The target was a rhodanese domain-containing protein from Thoracicalcarea, possibly a single domain of it, with the sequence: MHSLQAADFAAVKEAVDTGSATIVDVRNPGELQEEGKIPKAINLPLPELKQAMELSAEEFQQKYGCARPGQTEPLILHCKGGIRAAKAAGQLTESGYSNLKVYQGSFADWVSNGGPVEK

The starting binder was a nanobody of 122 residues: QVQLVESGGGLVQAGASLRLSCAASGSISNNPFNFMGWYRQAPGKQRELVAAIFLETGITNYADSVKGRFTISRDRAKNMVYLQMNSLKPEDTAVYYCNFLNFLRGGYEESWGQGTQVTVSS

Predicted complex (target, then binder):
Amino acid sequence: MHSLQAADFAAVKEAVDTGSATIVDVRNPGELQEEGKIPKAINLPLPELKQAMELSAEEFQQKYGCARPGQTEPLILHCKGGIRAAKAAGQLTESGYSNLKVYQGSFADWVSNGGPVEK
Amino acid sequence: QVQLVESGGGLVQAGASLRLSCAASGSISNNPFNFMGWYRQAPGKQRELVAAIFLETGITNYADSVKGRFTISRDRAKNMVYLQMNSLKPEDTAVYYCNFLNFLRGGYEESWGQGTQVTVSS
């Protein structure tokens, strides 16, 4: 039996407010620059995600400017509309991640619900 | 492996409607993140998302160019999706590919149909 979970706006808002989960934005960096980001999200673009999980800890820190999330760390994945985030969940599961949620409405839903946006 | 069977393409005049169908069969997981939908590819262009639906939650995603004209729906019991395409334009001419993302333990499997031609004449 698979135990996969979706996150909604409220869960992501809680993560922003309390740090209850790490928010991972899998959009391309230009999308964050142009449209903004969910506060505290780290950007791990989908096209390079599998390779990113194979880097050493030092290489990851140098490339992404943050520590690689731990495999049991609660993560909420999002993109613009949810599809890339779902694919990222699959790739991270293959890389040993066991505590994943997907924000299926993603950045579009965040904006629609009036979530704060950082630029 | 998941097999996809598409139907419903054809040649129509601008302003007409078409309804595409896609049935998935095979080793389908019961994962809530499984989704189905359509991508399209016009000659000389990259394949682009048209519409998709997460089978469990019913959450949909549409390309901006089709919003308000196309509607995706699903039949969860039959693992089928339908694309109702209204107010068709010549710009909608493309091969439409059904897509299934089947989440498995430790990863996912992505399947594509063979494609169905939609041609919209002016």

The site centred on a target helix carrying Ile83, Ala86, Lys87, Gly90 and Glu94. Beside it lay the strand residues Leu4 to Ala6, loops containing Gly81, Gly82, Gln104 and Gly105, and the helical residue Asp109. The nanobody's first binding loop, CDR1, reached the strand and Ile83, CDR2 covered the target's loops, and CDR3 lay along the central helix. Numbering here is sequential along each chain and follows no antibody scheme.

All structures and binding effects below were computed estimates that would need confirming by experiment. Each round edited the best binder so far, called the parent sequence, and was compared with it.

## Round 1: positions 59, 101 and 103

In this model, Ile59→Arg + Leu101→Phe + Phe103→Met appeared to leave the nanobody better at binding the target. Arg59 kept the contact with target Gln104 and extended to Gly105. Phe101 covered target Ala86 as well as Lys87, while Met103 stayed on Gly90 and traded Ala86 for Leu4. Binder Phe35 also gained Ala86 and Lys87, and framework Tyr39 hydrogen-bonded to that lysine as binder Tyr108 left it. Fuller coverage of the helix may have helped, but no edit could be credited alone. All three were carried forward.

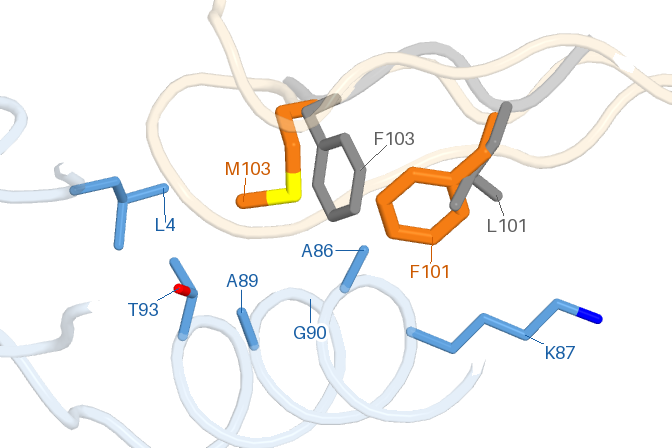
Phe103→Met and Leu101→Phe, with old side chains in gray, new ones in orange, and target residues including Leu4, Ala86, Lys87 and Gly90 in blue. Each close-up shows one of several predicted models, with close polar atoms joined by dashes; the description keeps to bonds found in a majority of the models.

## Round 2: position 33

Under the Phe33→Ala variant, interaction with the target was predicted to be favoured. The CDR1 ring had rested against target Leu4, Gln5, Ala89, Lys101 and Val102, of which alanine kept only Leu4. Meanwhile, binder Thr57 settled against target Gln104. Lost packing would not explain a gain, though the ring may have been too bulky for the neighbouring loops to seat well. Ala33 joined the parent sequence.

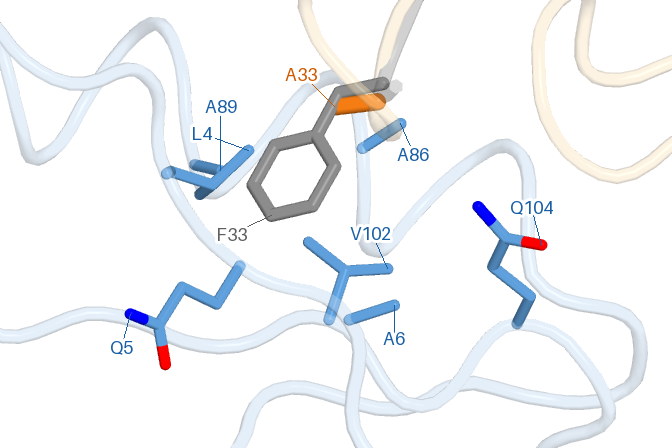
Phe33→Ala beside target Leu4, Gln5, Ala89, Val102 and Gln104.

## Round 3: positions 31, 101 and 108

The expected effect of Asn31→Arg + Phe101→Thr + Tyr108→Ala was much weaker binding. Thr101 lost the packing on target Ala86 and Lys87, and Ala108 only grazed the helix where tyrosine had covered Gly90, Gln91 and Glu94. Arg31 gave up a contact that was already marginal. Removing both CDR3 rings was the likeliest cause, and the parent sequence stood.

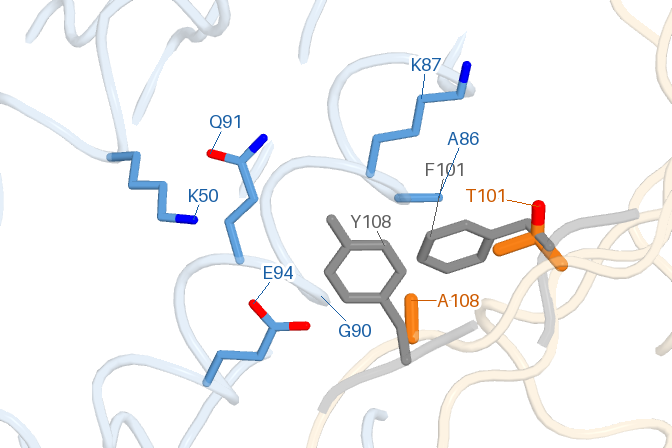
Tyr108→Ala and Phe101→Thr with target Ala86, Lys87, Gly90, Gln91 and Glu94.

## Round 4: positions 57, 59 and 103

As modelled, Thr57→Leu + Arg59→Leu + Met103→Phe left the nanobody far worse at binding. The CDR2 leucines could supply neither threonine's hydrogen bond to target Gln104 nor the salt bridge that arginine made to Asp109 in the parent sequence. Phe103 added target Leu4 and Ala86 to its contacts, but this apparently could not repay the polar losses. The edits were dropped.

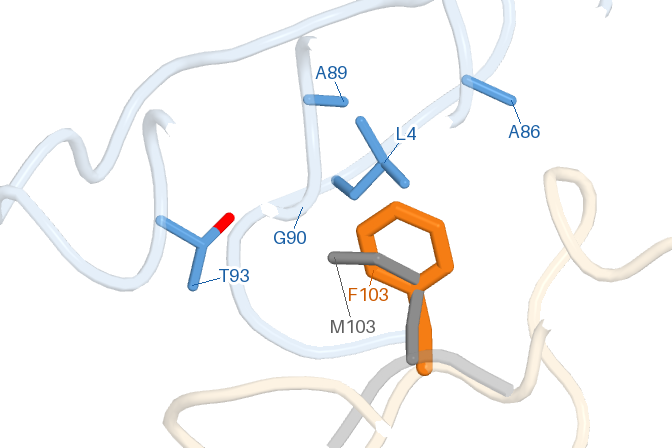
Met103→Phe among target Leu4, Ala86, Ala89, Gly90 and Thr93.

## Round 5: positions 31, 59 and 103

With Asn31→His + Arg59→Ile + Met103→Phe, the computed interaction was disfavoured. His31 made no lasting contact, and Phe103 added target Leu4. Ile59 still met target Gln104 but lost Gly105 and the bridge to Asp109. This again suggested a role for arginine's charge, although both this round and the previous one also restored Phe103. Nothing was kept.

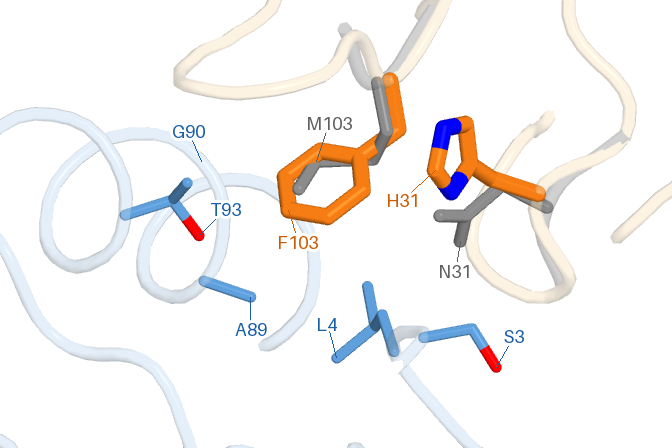
Met103→Phe and Asn31→His near target Ser3, Leu4, Ala89 and Gly90.

## Round 6: position 105

The predicted effect of Arg105→Thr was that binding became neither stronger nor weaker. This CDR3 arginine had only brushed target Met1, and threonine found no steady partner, as suited a position outside the main interface. The parent sequence retained arginine.

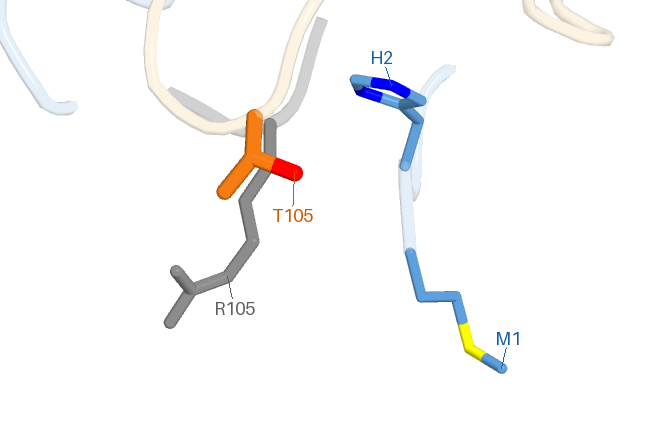
Arg105→Thr near target Met1 and His2.

## Round 7: positions 33, 35 and 52

In this model, Ala33→Ile + Phe35→Leu + Ala52→Asn appeared to make binding far worse. The variant could not be placed reliably, so its contacts were unknown. In the parent sequence, Phe35 and Ala52 both lay against target Ile83, and Ala33 against Leu4. Losing a ring while enlarging two small side chains may have spoiled a close nonpolar fit. The edits were discarded.

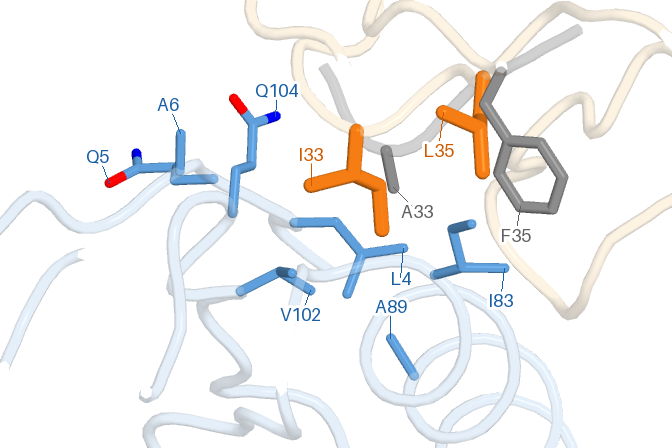
Ala33→Ile and Phe35→Leu with target Leu4, Ile83, Ala89 and Val102.

## Round 8: positions 52, 61 and 110

Under Ala52→Lys + Asn61→Asp + Glu110→Trp, interaction was predicted to be strongly disfavoured. No dependable binding geometry emerged. Binder Ala52 and Asn61 had both touched target Ile83, so the edits plausibly forced charges against a hydrophobic side chain. Tryptophan also could not reproduce the salt bridge from Glu110 to target Lys87. The parent sequence was unchanged.

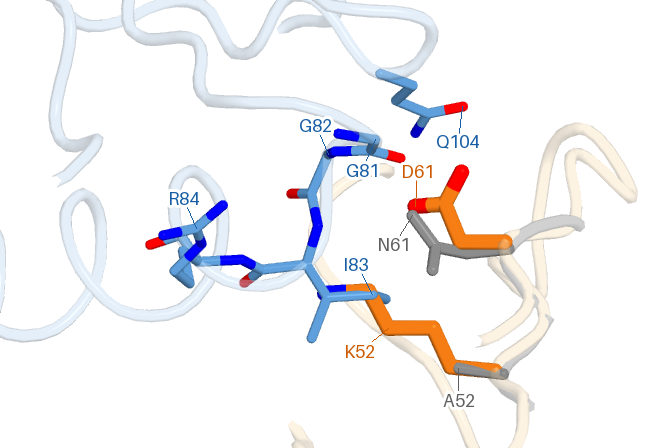
Asn61→Asp and Ala52→Lys, laid onto the parent sequence's pose, beside target Gly81, Gly82, Ile83 and Arg84.

## Round 9: position 61

The expected result of Asn61→Ser was binding of about the same strength. Serine preserved the CDR2 hydrogen bond to the backbone of target Gly81 while giving up packing against Gly81 and Ile83. A small hydrogen-bonding side chain therefore seemed sufficient, but Asn61 stayed.

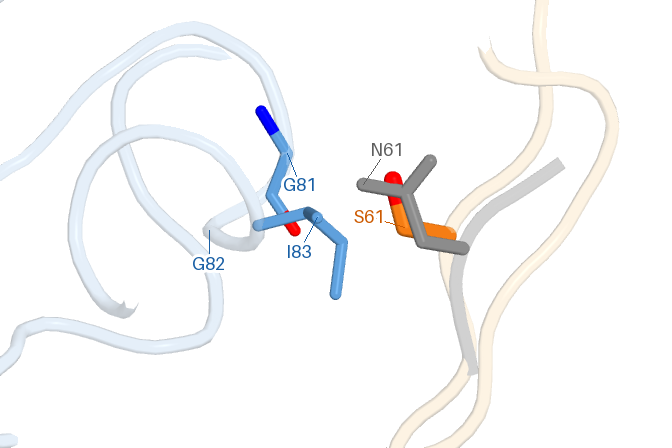
Asn61→Ser beside target Gly81, Gly82 and Ile83.

## Round 10: position 106

As modelled, Gly106→Asn left the nanobody no better or worse at binding. Either residue only skimmed target Thr93 and Glu94, so the added amide in CDR3 apparently found nothing useful to do. Glycine was retained.

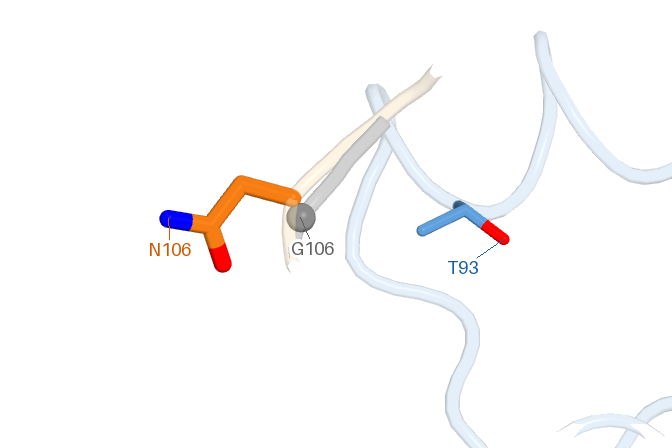
Gly106→Asn near target Thr93.

## Round 11: positions 35, 101 and 106

With Phe35→Tyr + Phe101→Gln + Gly106→Arg, the computed interaction was heavily disfavoured. The complex was too uncertain for new contacts to be read. Both phenylalanines had covered target Ala86 and Lys87, whose methyl group and long aliphatic stem suit nonpolar partners. Burying a hydroxyl and an amide there may have been costly. None of the edits was kept.

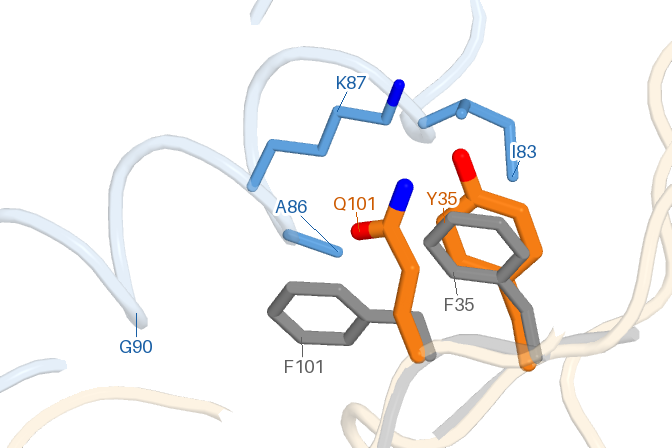
Phe35→Tyr and Phe101→Gln, laid onto the parent sequence's pose, with target Ile83, Ala86, Lys87 and Gly90.

## Round 12: positions 59, 107 and 108

The predicted effect of Arg59→Tyr + Gly107→Ser + Tyr108→His was weaker binding. Tyr59 kept the packing but replaced the salt bridge to target Asp109 with a hydrogen bond. His108 added hydrogen bonds to target Glu94 and the Gly90 backbone, while Ser107 remained peripheral. The lost charge pair may have outweighed those additions, and the parent sequence stood.

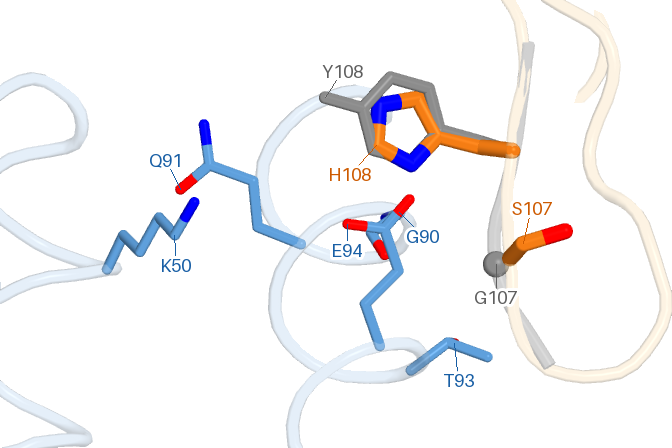
Tyr108→His and Gly107→Ser along target Gly90, Gln91, Thr93 and Glu94.

## Round 13: positions 59, 101 and 110

In this model, Arg59→Val + Phe101→Leu + Glu110→Pro left the nanobody far worse at binding. Val59 reached neither Gly105 nor Asp109 on the target. Target Lys87 lost its links to binder Glu110, Tyr39 and Phe35, and Leu101 scarcely reached it, although Tyr108 made contact. Disturbing both regions together probably accounted for the large drop. The edits were dropped.

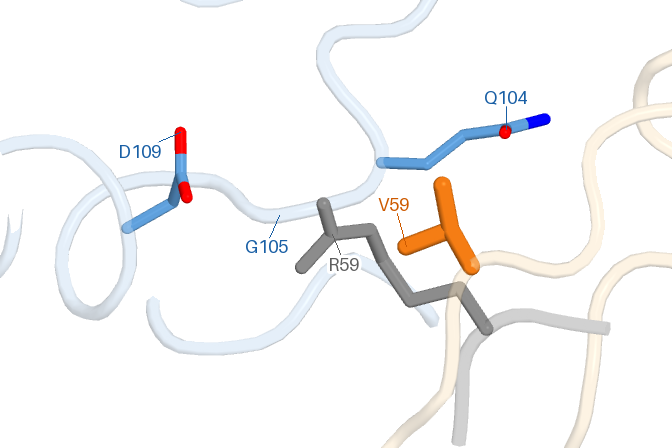
Arg59→Val beside target Gln104, Gly105 and Asp109.

## Round 14: positions 34, 55 and 108

Under Asn34→Asp + Leu55→Thr + Tyr108→Trp, interaction was predicted to be favoured. Trp108 let go of target Gln91 but still lay over Gly90 and Glu94, and it gained a hydrogen bond to Glu94, a natural partner for an indole NH. Binder Glu56 also formed a hydrogen bond to target Gln104, while binder Glu110 lost its bridge to Lys87. Positions 34 and 55 had no stable target contact before or after, but could have acted through loop shape. All three edits entered the parent sequence.

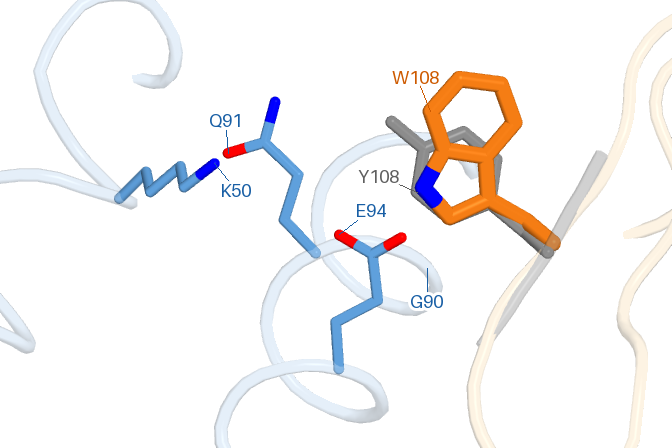
Tyr108→Trp with target Lys50, Gly90, Gln91 and Glu94.

## Round 15: positions 32, 59 and 106

The expected effect of Pro32→Gln + Arg59→Glu + Gly106→Leu was much weaker binding. Pro32 in CDR1 had rested on target Leu4, Gln5 and Ala6 and made a backbone hydrogen bond to Gln104, all of which glutamine lost. Glu59 put a negative charge where arginine had paired with target Asp109, and Leu106 stayed marginal. New contacts to target Leu4 from binder Asp34 and Phe54 evidently did not compensate, and nothing was kept.

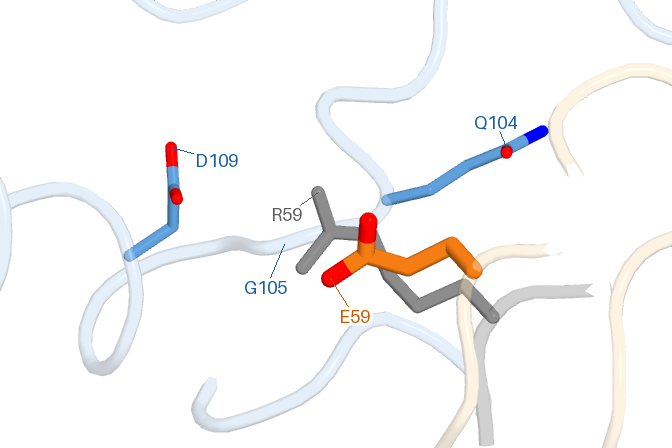
Arg59→Glu beside target Gln104, Gly105 and Asp109.

## Round 16: positions 54, 57 and 107

As modelled, Phe54→Tyr + Thr57→Gln + Gly107→Ser made the nanobody far worse at binding. Tyr54 gained a hydrogen bond to the backbone of target Gly82, but target Gln104 lost its hydrogen bonds to binder positions 56 and 57. Ser107 hardly touched the helix. The larger CDR2 side chains may have upset the fit around Gln104, and the parent sequence was retained.

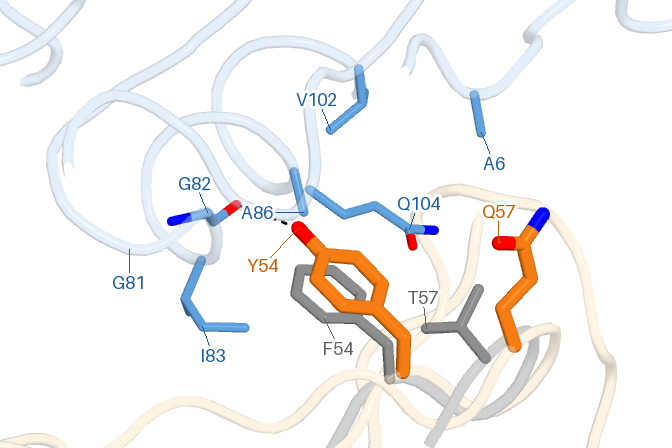
Phe54→Tyr and Thr57→Gln among target Ala6, Gly82, Ile83, Ala86 and Gln104.

## Round 17: position 35

Under the Phe35→Trp variant, the computed interaction was strongly disfavoured. Tryptophan held target Ile83 but lost Ala86 and Lys87. Binder Glu56 also lost its bond to target Gln104, although Glu110 regained its salt bridge. This lone edit suggested that the space beside the helix suited a phenyl ring but not the larger indole. Phe35 stayed.

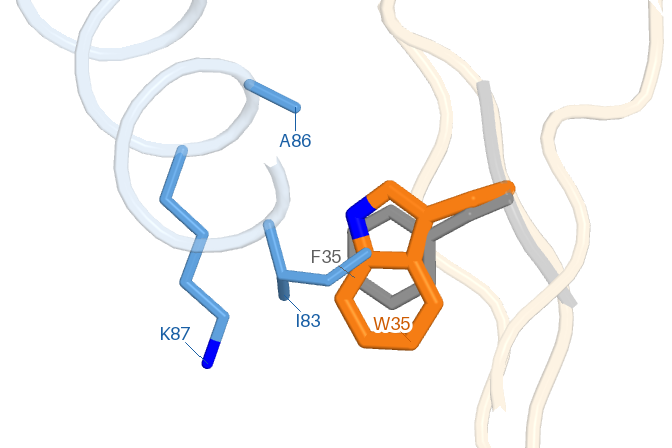
Phe35→Trp against target Ile83, Ala86 and Lys87.

## The final design and what the target wanted

The best design came from round 14 and was predicted to bind far better than the start, with a confidently modelled interface. It carried Phe33→Ala + Asn34→Asp + Leu55→Thr + Ile59→Arg + Leu101→Phe + Phe103→Met + Tyr108→Trp.

Its sequence was: QVQLVESGGGLVQAGASLRLSCAASGSISNNPADFMGWYRQAPGKQRELVAAIFTETGRTNYADSVKGRFTISRDRAKNMVYLQMNSLKPEDTAVYYCNFFNMLRGGWEESWGQGTQVTVSS

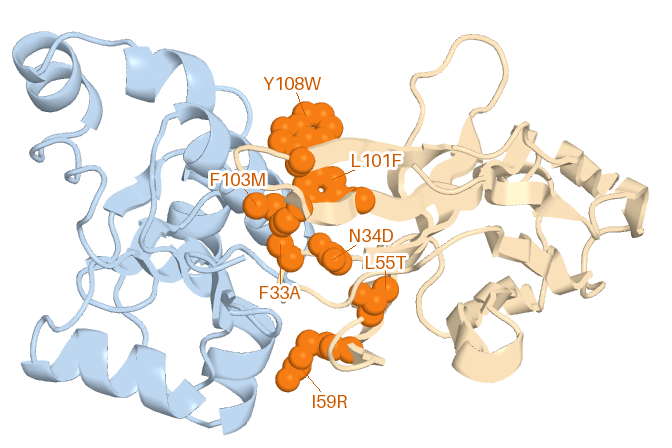
The whole final complex, with the target in pale blue, the binder in pale orange and side chains that differ from the start as orange spheres.

The predictions favoured a closely fitted nonpolar surface over target Ile83, Ala86 and Lys87, built from binder Phe35, Leu49, Ala52, Phe54 and Phe101. Single edits gave the clearest lessons on size, preferring phenylalanine to tryptophan at 35 and alanine to phenylalanine at 33. Grouped edits gave less direct support to Pro32 against the target's strand, flexible Met103 between strand and helix, and a large ring at 108 able to hydrogen-bond to target Glu94.

Around this core, the predictions favoured matched polar partners: binder Arg59 for target Asp109, Glu56 and Thr57 for Gln104, Tyr39 for Lys87, and asparagine or serine at 61 for the Gly81 backbone. The single edits at binder positions 105 and 106 mattered little, and the Glu110 salt bridge appeared dispensable. The changes to avoid, judged mostly from combinations, were adding charge or polarity near target Ile83 and Ala86, stripping the rings from binder positions 101 and 108, and removing the positive charge at 59.